User: The target is the 4Fe-4S-binding domain of NfuA, an Fe-S cluster biogenesis protein, from Synergistales.
Target sequence: MNVMDSVNQLVESRIRPALQSHGGDIAVVSFDEDTGVLSASLQGACGTCPFAQETLRMQVEAVLKEQIPQVLSVVRV
Starting nanobody, numbered sequentially along the chain: DVQLVESGGGLVQAGGSLRVSCAASGRIDSNYAMGWFRQAPGKEREFVAAILWGLGIPYYADSVKGRFTISRDSAKNTVYLQMNSLKPEDTAVYYCAARDVYSPGRLSSEGAYAYWGQGTQVTVSS

Folding the sequences together gives this model.
């Protein structure tokens, strides 16, 4: 399973349900294999508060980095 | 500013179950993750499990996956570790720990945790 397959599986099984239960959502946009940077859109009720969006990004990043070694960071797009 | 107090440790027979708890006395919110570490005599402290306070997503060390469950109760400011199918190798002092999610390092990295409890002894007899 390639990195994007692993990312999508983790997002769909663990991350999206957790975000949706709190009024949010996530869309995976791209992964840069050279830098290890995953680009994702965080959406939903928390999308209007910049601090809340950064806290969500950090939590999503922590999940992905722990389970998918190739993911080094997550940026919001 | 965050104080952590573990409870629920004790002696249990192999194959048995035990739940340990950790109550936090400071404010814990979505900026934090909480975890459990353990240290057996003569060994280095090792990661057991962690949970993101905001999203509630858990993580487990491979050695405890399928046997241990970490959970939290936001209203009581408490994290739990349910330990099933216990083995003598699980005998250790279990430490509750907390970190903010902005600190560098993996959720399993001991050095990322700023707040620690005093530990609770779990002994699994054969």
């Amino acid at each position: 399973m390639n990195v994007m397959d692993s990312v999508n599986q983790l997002v769909e099984s663990r991350i999206r349900p957790a975000l949706q239960s709190h009024g949010g959502d996530i869309a995976v946009v791209s992964f840069d294999e050279d830098t290890g940077v995953l680009s994702a859109s965080l959406q939903g009720a928390c999308g209007t508060c910049p601090f809340a969006q950064e806290t969500l990004r950090m939590q999503v990043e922590a999940v992905l980095k722990e389970q998918i070694p190739q993911v080094l960071s997550v940026v919001r797009v | 500013d965050v104080q952590l107090v573990e409870s629920g440790g004790g002696l249990v027979q192999a194959g048995g179950s035990l739940r340990v708890s950790c109550a936090a006395s400071g404010r814990i919110d979505s900026n934090y993750a909480m975890g459990w570490f353990r240290q057996a005599p003569g060994k280095e402290r090792e990661f057991v499990a962690a949970i993101l306070w905001g999203l509630g997503i858990p993580y487990y060390a491979d050695s405890v996956k399928g046997r241990f469950t970490i959970s939290r109760d936001s209203a009581k400011n408490t994290v739990y570790l349910q330990m099933n199918s216990l083995k003598p190798e699980d005998t250790a002092v279990y430490y509750c720990a907390a970190r903010d999610v902005y600190s560098p390092g993996r959720l399993s990295s001991e050095g990322a945790y700023a707040y620690w409890g005093q530990g609770t002894q779990v002994t699994v007899s054969s």
Nothing here was measured in a lab: the structures are computed, and each effect is called from how a structure prediction model scores the interface. Take the S30P/L55A/L107V mutant first, with one substitution in each CDR. What happens?

Reply: In the starting design, Leu55 in CDR2 lies against the target's Ala18, Leu19, Leu56 and Gln59, and its backbone hydrogen-bonds to Gln59. Leu107 in CDR3 covers Ala62 and makes a backbone hydrogen bond to Glu66, while Ser30 in CDR1 only grazes Thr55 and Gln59. The mutant scores below the starting design, which stays the working design. The model finds no dependable placement for it, so no new contacts can be read. A likely factor is lost greasy surface, since Ala and Val are both smaller than Leu, but the three changes can't be separated.

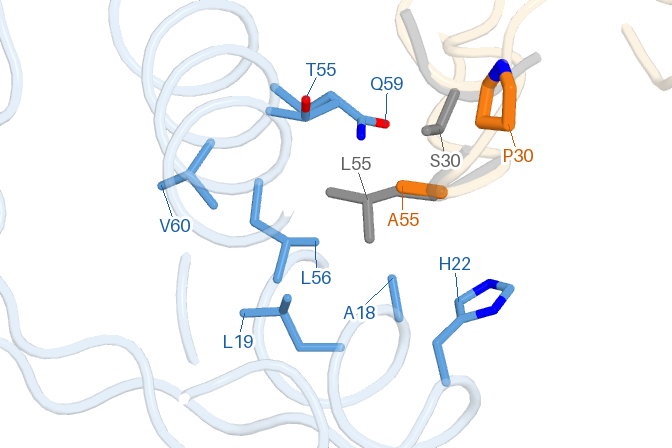
S30P and L55A, laid onto the earlier design's pose near Ala18, Leu19, Thr55, Leu56 and Gln59, with the old side chains gray, the new ones orange and the target blue. These views use one predicted model apiece and draw its polar contacts as dashes; the description keeps to bonds found in a majority of the models.

User: Next, G54S/I57T/L107V, two substitutions in CDR2 and one in CDR3. What do the old residues do?

Reply: Gly54 makes a backbone hydrogen bond to Gln59, Ile57 rests on Ala18 and Val63, and Leu107 has the Ala62 and Glu66 contacts already described. This mutant is predicted to be severely damaging, and the working design is unchanged. Again the model commits to no pose. Thr is more polar than Ile, which probably suits the hydrophobic Ala18 and Val63 poorly, though the blame may be shared.

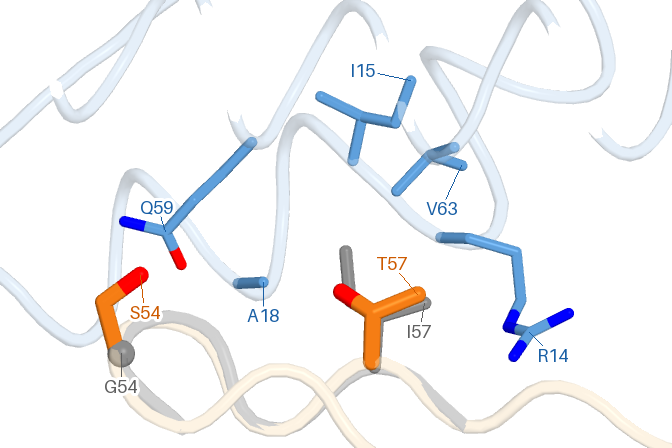
G54S and I57T, laid onto the earlier design's pose near Arg14, Ile15, Ala18, Gln59 and Val63.

User: Now Y59W/Y102R/R106K, at the end of CDR2 and in CDR3.

Reply: Tyr59 sits against the target's Glu66 and Gln67. Tyr102 hydrogen-bonds to Thr55 and covers Met58. Arg106 forms a salt bridge with Glu66, and its side chain also hydrogen-bonds to the backbone of Lys65 and Glu66. With all three replaced, the modelled interaction gets stronger, and this becomes the working design. Trp59 now reaches Leu10 and Arg14 as well as Glu66 and Gln67. Arg102 keeps only the Met58 contact, and Lys106 still touches Glu66 but without the salt bridge. The larger aromatic surface of Trp may outweigh the lost polar contacts, but this mutant alone can't assign the credit.

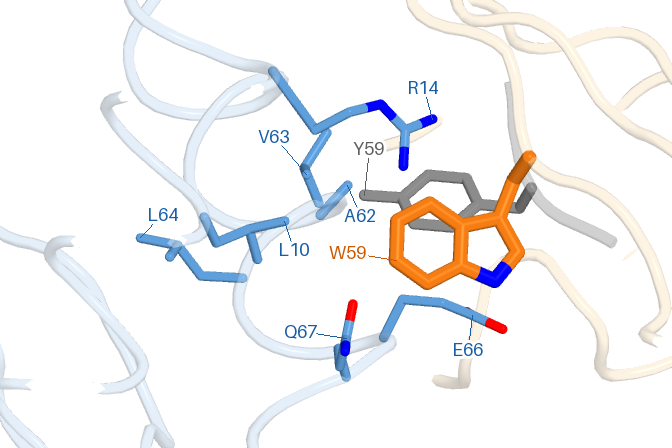
Y59W, shown with Leu10, Arg14, Glu66 and Gln67 of the target.

User: What about W59Y/S103R/K106R, which puts the original residues back at 59 and 106 and adds an Arg at 103?

Reply: Trp59 touches Leu10, Arg14, Glu66 and Gln67, Lys106 touches Glu66, and Ser103 has no steady target contact. Predicted affinity decreases, so the working design stands. Arg106 recovers its salt bridge with Glu66 and its hydrogen bonds to the backbone of Lys65 and Glu66, Tyr59 loses Leu10 and Arg14, and Arg103 finds no partner. The restored charge pairing apparently doesn't make up for the rest, perhaps because Tyr covers less surface than Trp.

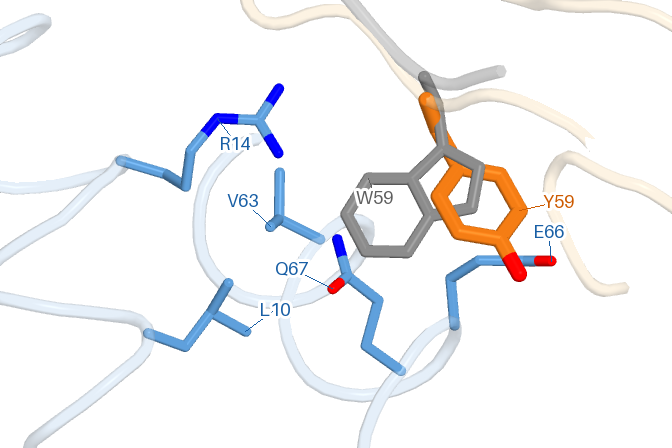
W59Y, shown with Leu10, Arg14, Glu66 and Gln67 of the target.

User: Then D29S/K106R/L107R, which places two neighboring Arg residues in CDR3.

Reply: Asp29 in CDR1 has no steady target contact. Lys106 lies against Glu66, and Leu107 makes a backbone hydrogen bond to the same residue. The combination is predicted to destabilize the complex, and it is not kept. Arg107 does gain a salt bridge with Glu66, and the side chain of Arg106 hydrogen-bonds to that residue's backbone. In exchange, Trp59 loses its contact with Glu66, and Ser108 loses both its backbone and side-chain hydrogen bonds there. One inference is that the added Arg crowds other groups away from a single acidic residue.

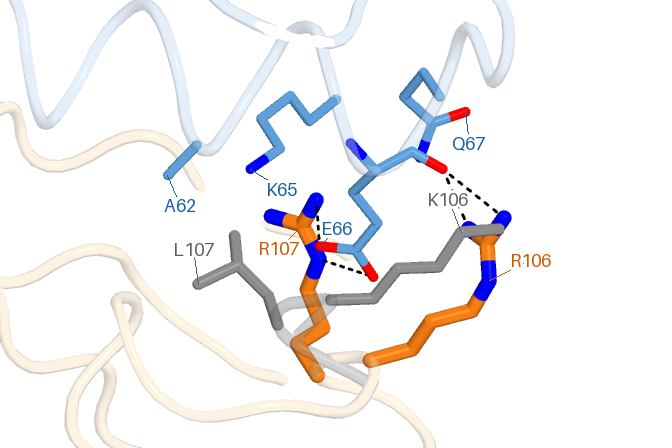
K106R and L107R, shown with Ala62, Lys65, Glu66 and Gln67 of the target.

User: Try W59Y by itself. Does position 59 matter on its own?

Reply: Trp59 is in contact with Leu10, Arg14, Glu66 and Gln67. The single substitution scores below the working design, so Trp59 stays. Tyr59 keeps Glu66 and Gln67 but no longer reaches Leu10 or Arg14. Because nothing else changes, the loss belongs to this position, and the smaller ring of Tyr is the probable cause.

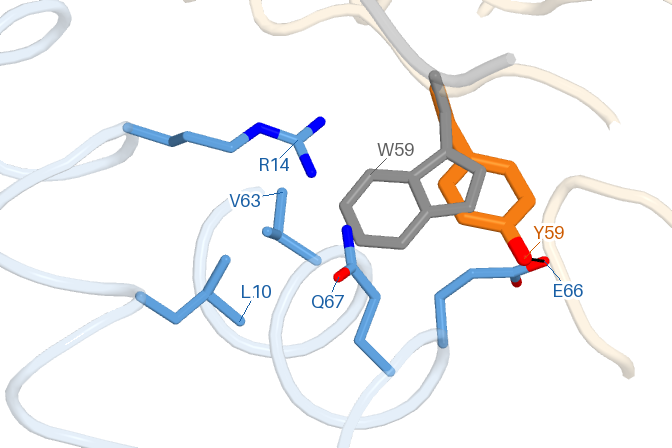
W59Y as a single substitution, shown with Leu10, Arg14, Glu66 and Gln67 of the target.

User: Next is L52I/S108R, one change in CDR2 and one in CDR3.

Reply: Leu52 rests on Gln59, and Ser108 hydrogen-bonds to Glu66 through both its backbone and its side chain. The pair is predicted to be advantageous, and both substitutions join the working design. Ile52 holds the same Gln59 contact. Arg108 trades the hydrogen bonds for a salt bridge with Glu66, and Leu107 now touches Glu66 too. There are losses: Gly54 drops its backbone hydrogen bond to Gln59, and Trp59 drops Arg14. The attraction between Arg and Glu is a plausible contributor, but the two changes are not tested apart.

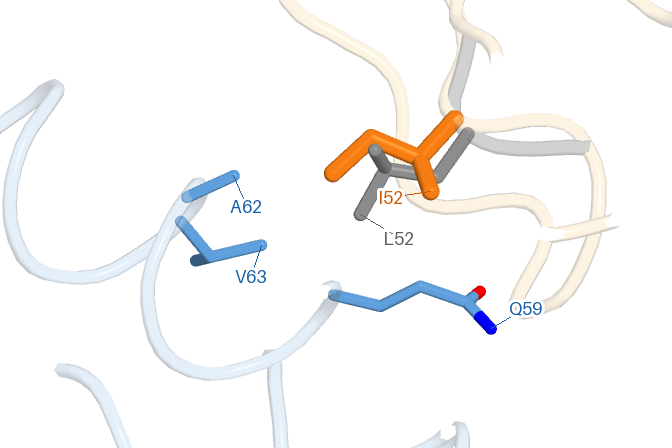
L52I, shown with Gln59, Ala62 and Val63 of the target.

User: How about P58V alone, in CDR2?

Reply: Pro58 makes a backbone hydrogen bond to the target's Arg14. Replacing it increases predicted affinity, and Val58 is carried forward. The bond to Arg14 is still there, so the direct contact doesn't explain the gain. Around it, Gly54 regains its backbone hydrogen bond to Gln59, Ile57 reaches Arg14, and Trp59 swaps its packing against Gln67 for a hydrogen bond. Proline's ring makes the backbone rigid, so removing it may let the loop settle better.

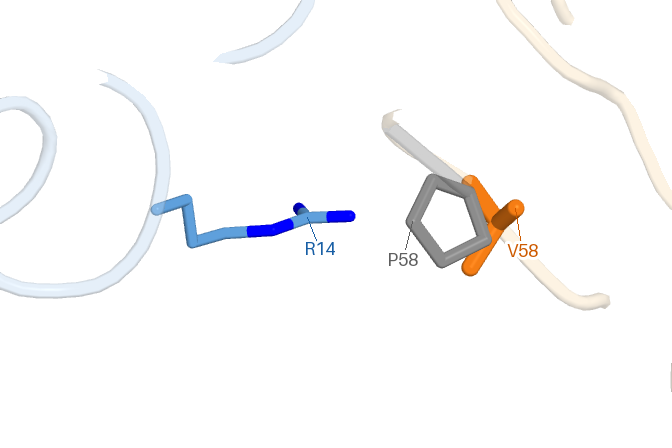
P58V, shown with Arg14 of the target.

User: Now P104G/L107H/R108Y, all in CDR3. What is being given up?

Reply: Pro104 has no steady target contact. Leu107 touches Glu66 and makes a backbone hydrogen bond to it. Arg108 has a salt bridge with Glu66 and a hydrogen bond to Gln67. Even so, the mutant scores above the working design and replaces it. His107 keeps the earlier contacts and adds a side-chain hydrogen bond to Glu66, while Tyr108 makes only slight contact there. Elsewhere, Leu55 gains Leu56 and Val101 gains Ala62, but Gly54 loses Gln59, Ile57 loses Val63 and Trp59 loses Glu66. A polar His beside an acidic residue is a reasonable part of the explanation, though the three changes arrive together.

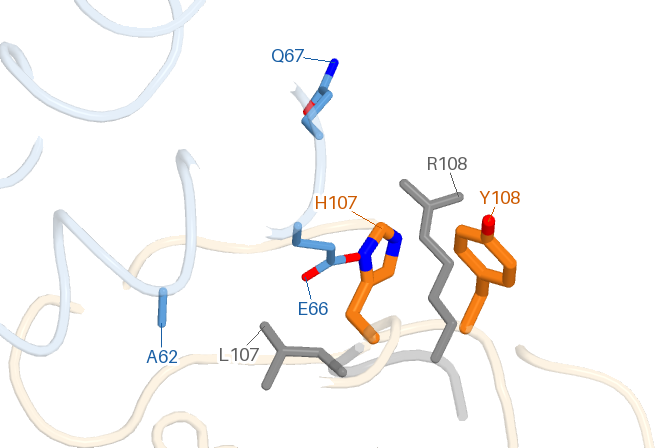
L107H and R108Y, shown with Ala62, Glu66 and Gln67 of the target.

User: And L55I/V58P/H107R, which brings the proline back?

Reply: Leu55 covers Ala18, Leu19, Leu56 and Gln59 and has a backbone hydrogen bond to Gln59. Val58 makes its backbone hydrogen bond to Arg14, and His107 holds Glu66 in the ways just described. The modelled interaction becomes far weaker, and none of the three is kept. No reliable pose emerges, so the contacts can't show why. The returning rigid proline is one suspect among three.

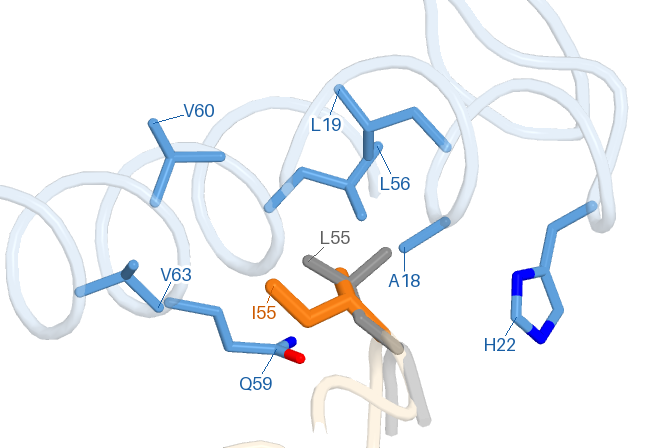
L55I, shown with Ala18, Leu19, His22, Leu56 and Gln59 of the target.

User: Next, A33S/I57L/S109A, one substitution in each CDR.

Reply: Only Ile57 has steady target contacts, with Arg14, Ile15 and Ala18. The triple mutant is predicted to stabilize the complex, and it becomes the working design. Leu57 keeps Arg14 and Ile15 and exchanges Ala18 for Val63, while Ser33 and Ala109 still touch nothing steadily. Ser30 gains a backbone hydrogen bond to Gln59 and Trp59 packs against Gln67 again, though Leu55 gives up Leu56. Leu is as hydrophobic as Ile, which fits position 57 staying buried, but the source of the gain isn't isolated.

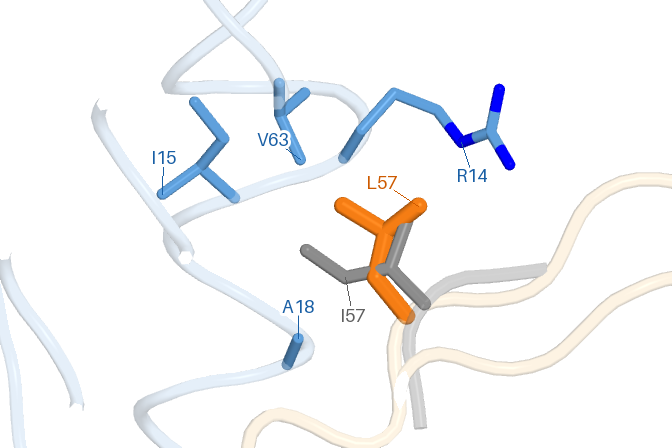
I57L, shown with Arg14, Ile15, Ala18 and Val63 of the target.

User: Is V58T any different, with only that residue changed?

Reply: Val58 contributes a backbone hydrogen bond to Arg14. The substitution is predicted to be tolerated, scoring about level with the working design, which keeps Val58. Thr58 makes the same bond. That makes sense if the backbone does the work here, since Val and Thr are similar in size.

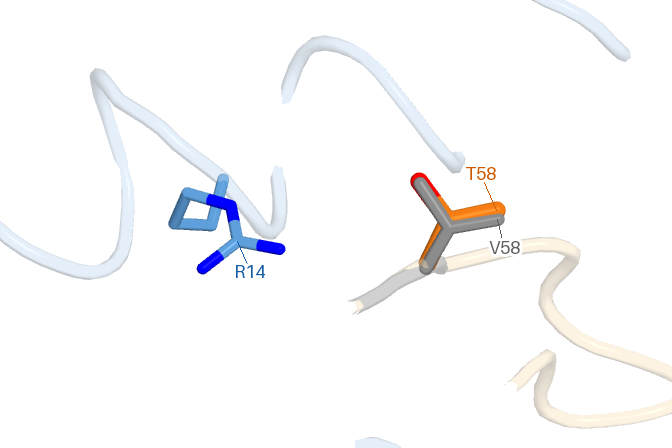
V58T, shown with Arg14 of the target.

User: Then L55I/K106R/H107Y?

Reply: Leu55 now touches Ala18, Leu19 and Gln59, with backbone hydrogen bonds to His22 and Gln59. Lys106 lies on Glu66, and its side chain hydrogen-bonds to that residue's backbone. His107 makes backbone and side-chain hydrogen bonds to Glu66. Together the changes are predicted to be highly damaging, and the working design remains. The model offers no trustworthy pose. Ile is as greasy as Leu but branches closer to the backbone, so shape at 55 may matter, yet the other two changes could be equally responsible.

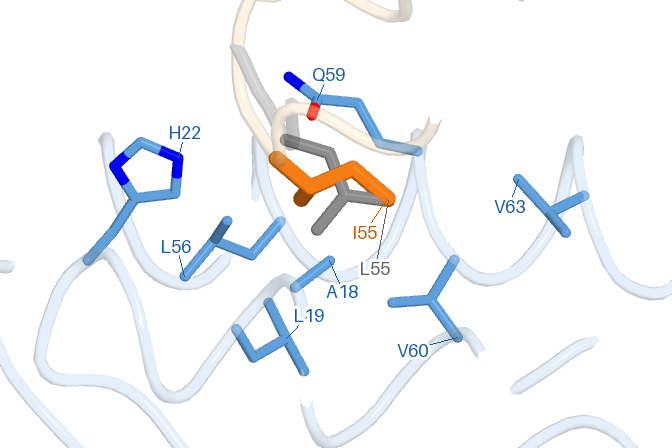
L55I, shown with Ala18, Leu19, His22, Leu56 and Gln59 of the target.

User: What about L55A/H107D/Y108F?

Reply: Leu55 and His107 have the contacts just listed, and Tyr108 only brushes Glu66. Predicted affinity falls sharply, and nothing is carried forward. With no settled pose, the cause has to be inferred: Asp107 would put a negative charge near the negative Glu66, and Ala55 would fill less space than Leu.

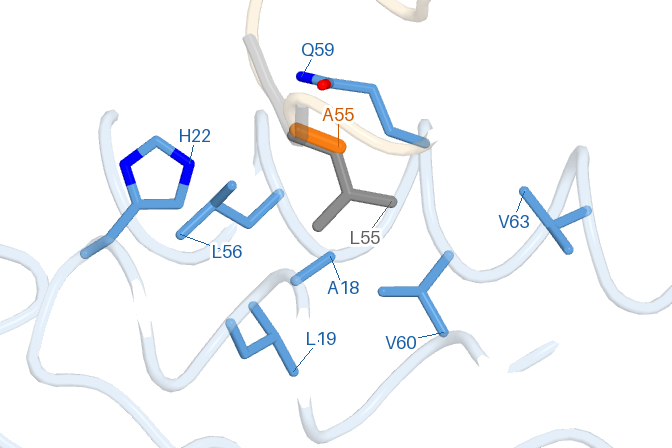
L55A, laid onto the earlier design's pose near Ala18, Leu19, His22, Leu56 and Gln59.

User: And S30Q/L55T/V58Y, across CDR1 and CDR2?

Reply: Ser30 makes a backbone hydrogen bond to Gln59, Leu55 keeps its contacts with Ala18, Leu19, His22 and Gln59, and Val58 bonds to Arg14 through its backbone. This mutant scores far below the working design, which is retained. Once more there is no confident placement to read. Thr55 is smaller and more polar than Leu, a poor match for Ala18 and Leu19, but Gln30 and the bulky Tyr58 are not ruled out.

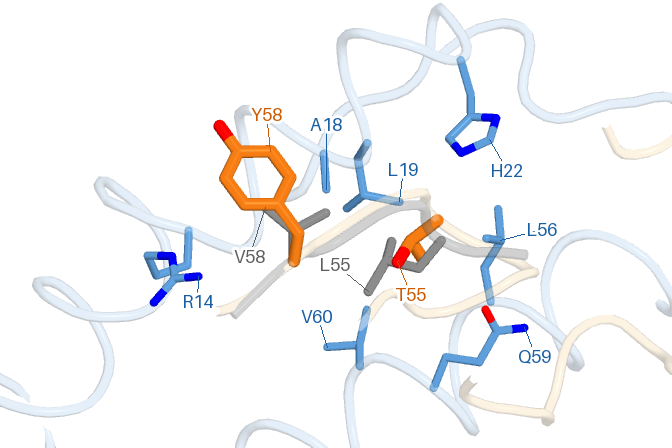
L55T and V58Y, laid onto the earlier design's pose near Arg14, Ala18, Leu19, His22 and Gln59.

User: Now V58P/W59Y/H107R.

Reply: Val58 has its backbone hydrogen bond to Arg14, Trp59 touches Arg14 and Gln67, and His107 hydrogen-bonds to Glu66. The mutant is predicted to destabilize the complex strongly, so the working design stands. Pro58 hardly meets Arg14, and Tyr59 keeps only Gln67. Arg107 gains a salt bridge with Glu66, but Arg99 loses its own, Lys106 loses its hydrogen bond to the Glu66 backbone, and Leu55 loses His22. New contacts from Leu55 to Leu56 and from Leu57 to Ala18 don't compensate. The positive side chains may be competing for one Glu.

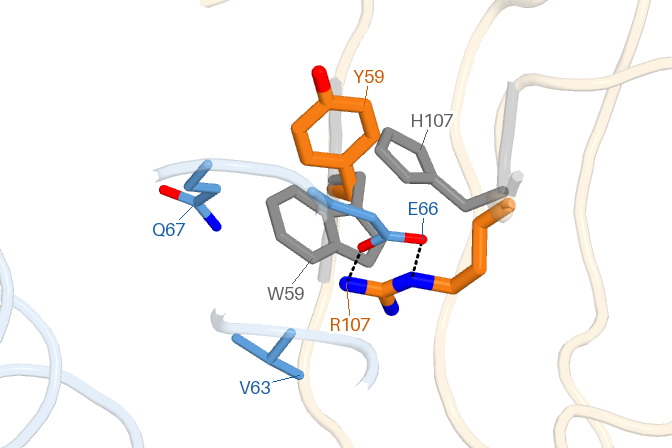
W59Y and H107R, with the old binder laid onto the new pose near Val63, Glu66 and Gln67.

User: That was the last one. Which design is best overall?

Reply: It is the design that came out of A33S/I57L/S109A, with every earlier accepted change included. It scores far above the start, and its modelled interface is confident. Whether it binds in reality is unknown.
Final design: DVQLVESGGGLVQAGGSLRVSCAASGRIDSNYSMGWFRQAPGKEREFVAAIIWGLGLVWYADSVKGRFTISRDSAKNTVYLQMNSLKPEDTAVYYCAARDVRSGGKHYAEGAYAYWGQGTQVTVSS

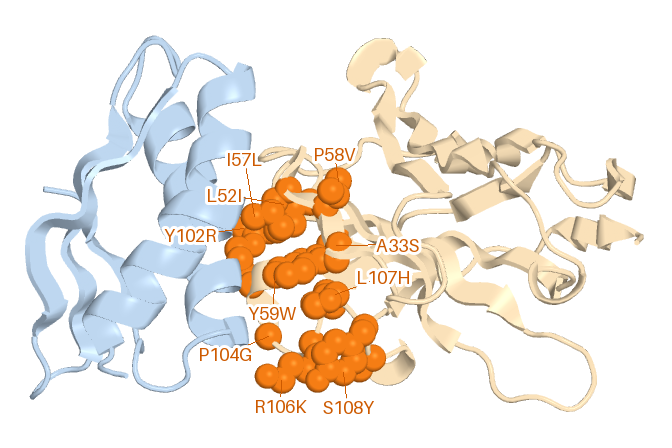
The whole final complex, with the target pale blue, the binder pale orange and the side chains that differ from the start as orange spheres.

User: So what does this target want from a binder?

Reply: The predictions favor a greasy CDR2 set against the target's helices and a CDR3 that gathers around Glu66.

The clearest lessons come from single substitutions. Position 59 favors Trp over Tyr, for its broader aromatic contact. Position 58 favors Val over Pro and accepts Thr equally well, while its backbone bonds to Arg14. Both mutants that restored proline fell far behind, though in company.

Position 55 looks like it needs Leu, against Ala18, Leu19 and Gln59. Ala, Ile and Thr all appear only in losing mutants, never alone. Position 57 seems to want a hydrophobic residue: Leu arrived in a winning set and Thr in a losing one. Ile52 adds contact with Gln59.

In CDR3, Arg99, Lys106 and His107 share Glu66, and Val101 covers Gln59 and Ala62. His107 came in with a gain, whereas Val, Arg, Tyr and Asp at 107 appear only in losing mutants. Returning Arg to 106 never accompanied a gain either. Position 108 looks more flexible, as Arg and then Tyr both entered with improvements.

The things to avoid are small or polar residues at 55, proline at 58, a negative charge facing Glu66, and extra Arg residues crowding it. A new salt bridge is no guarantee of a better prediction if it displaces contacts that already work. Except at 58 and 59, these lessons rest on combined changes and remain tentative.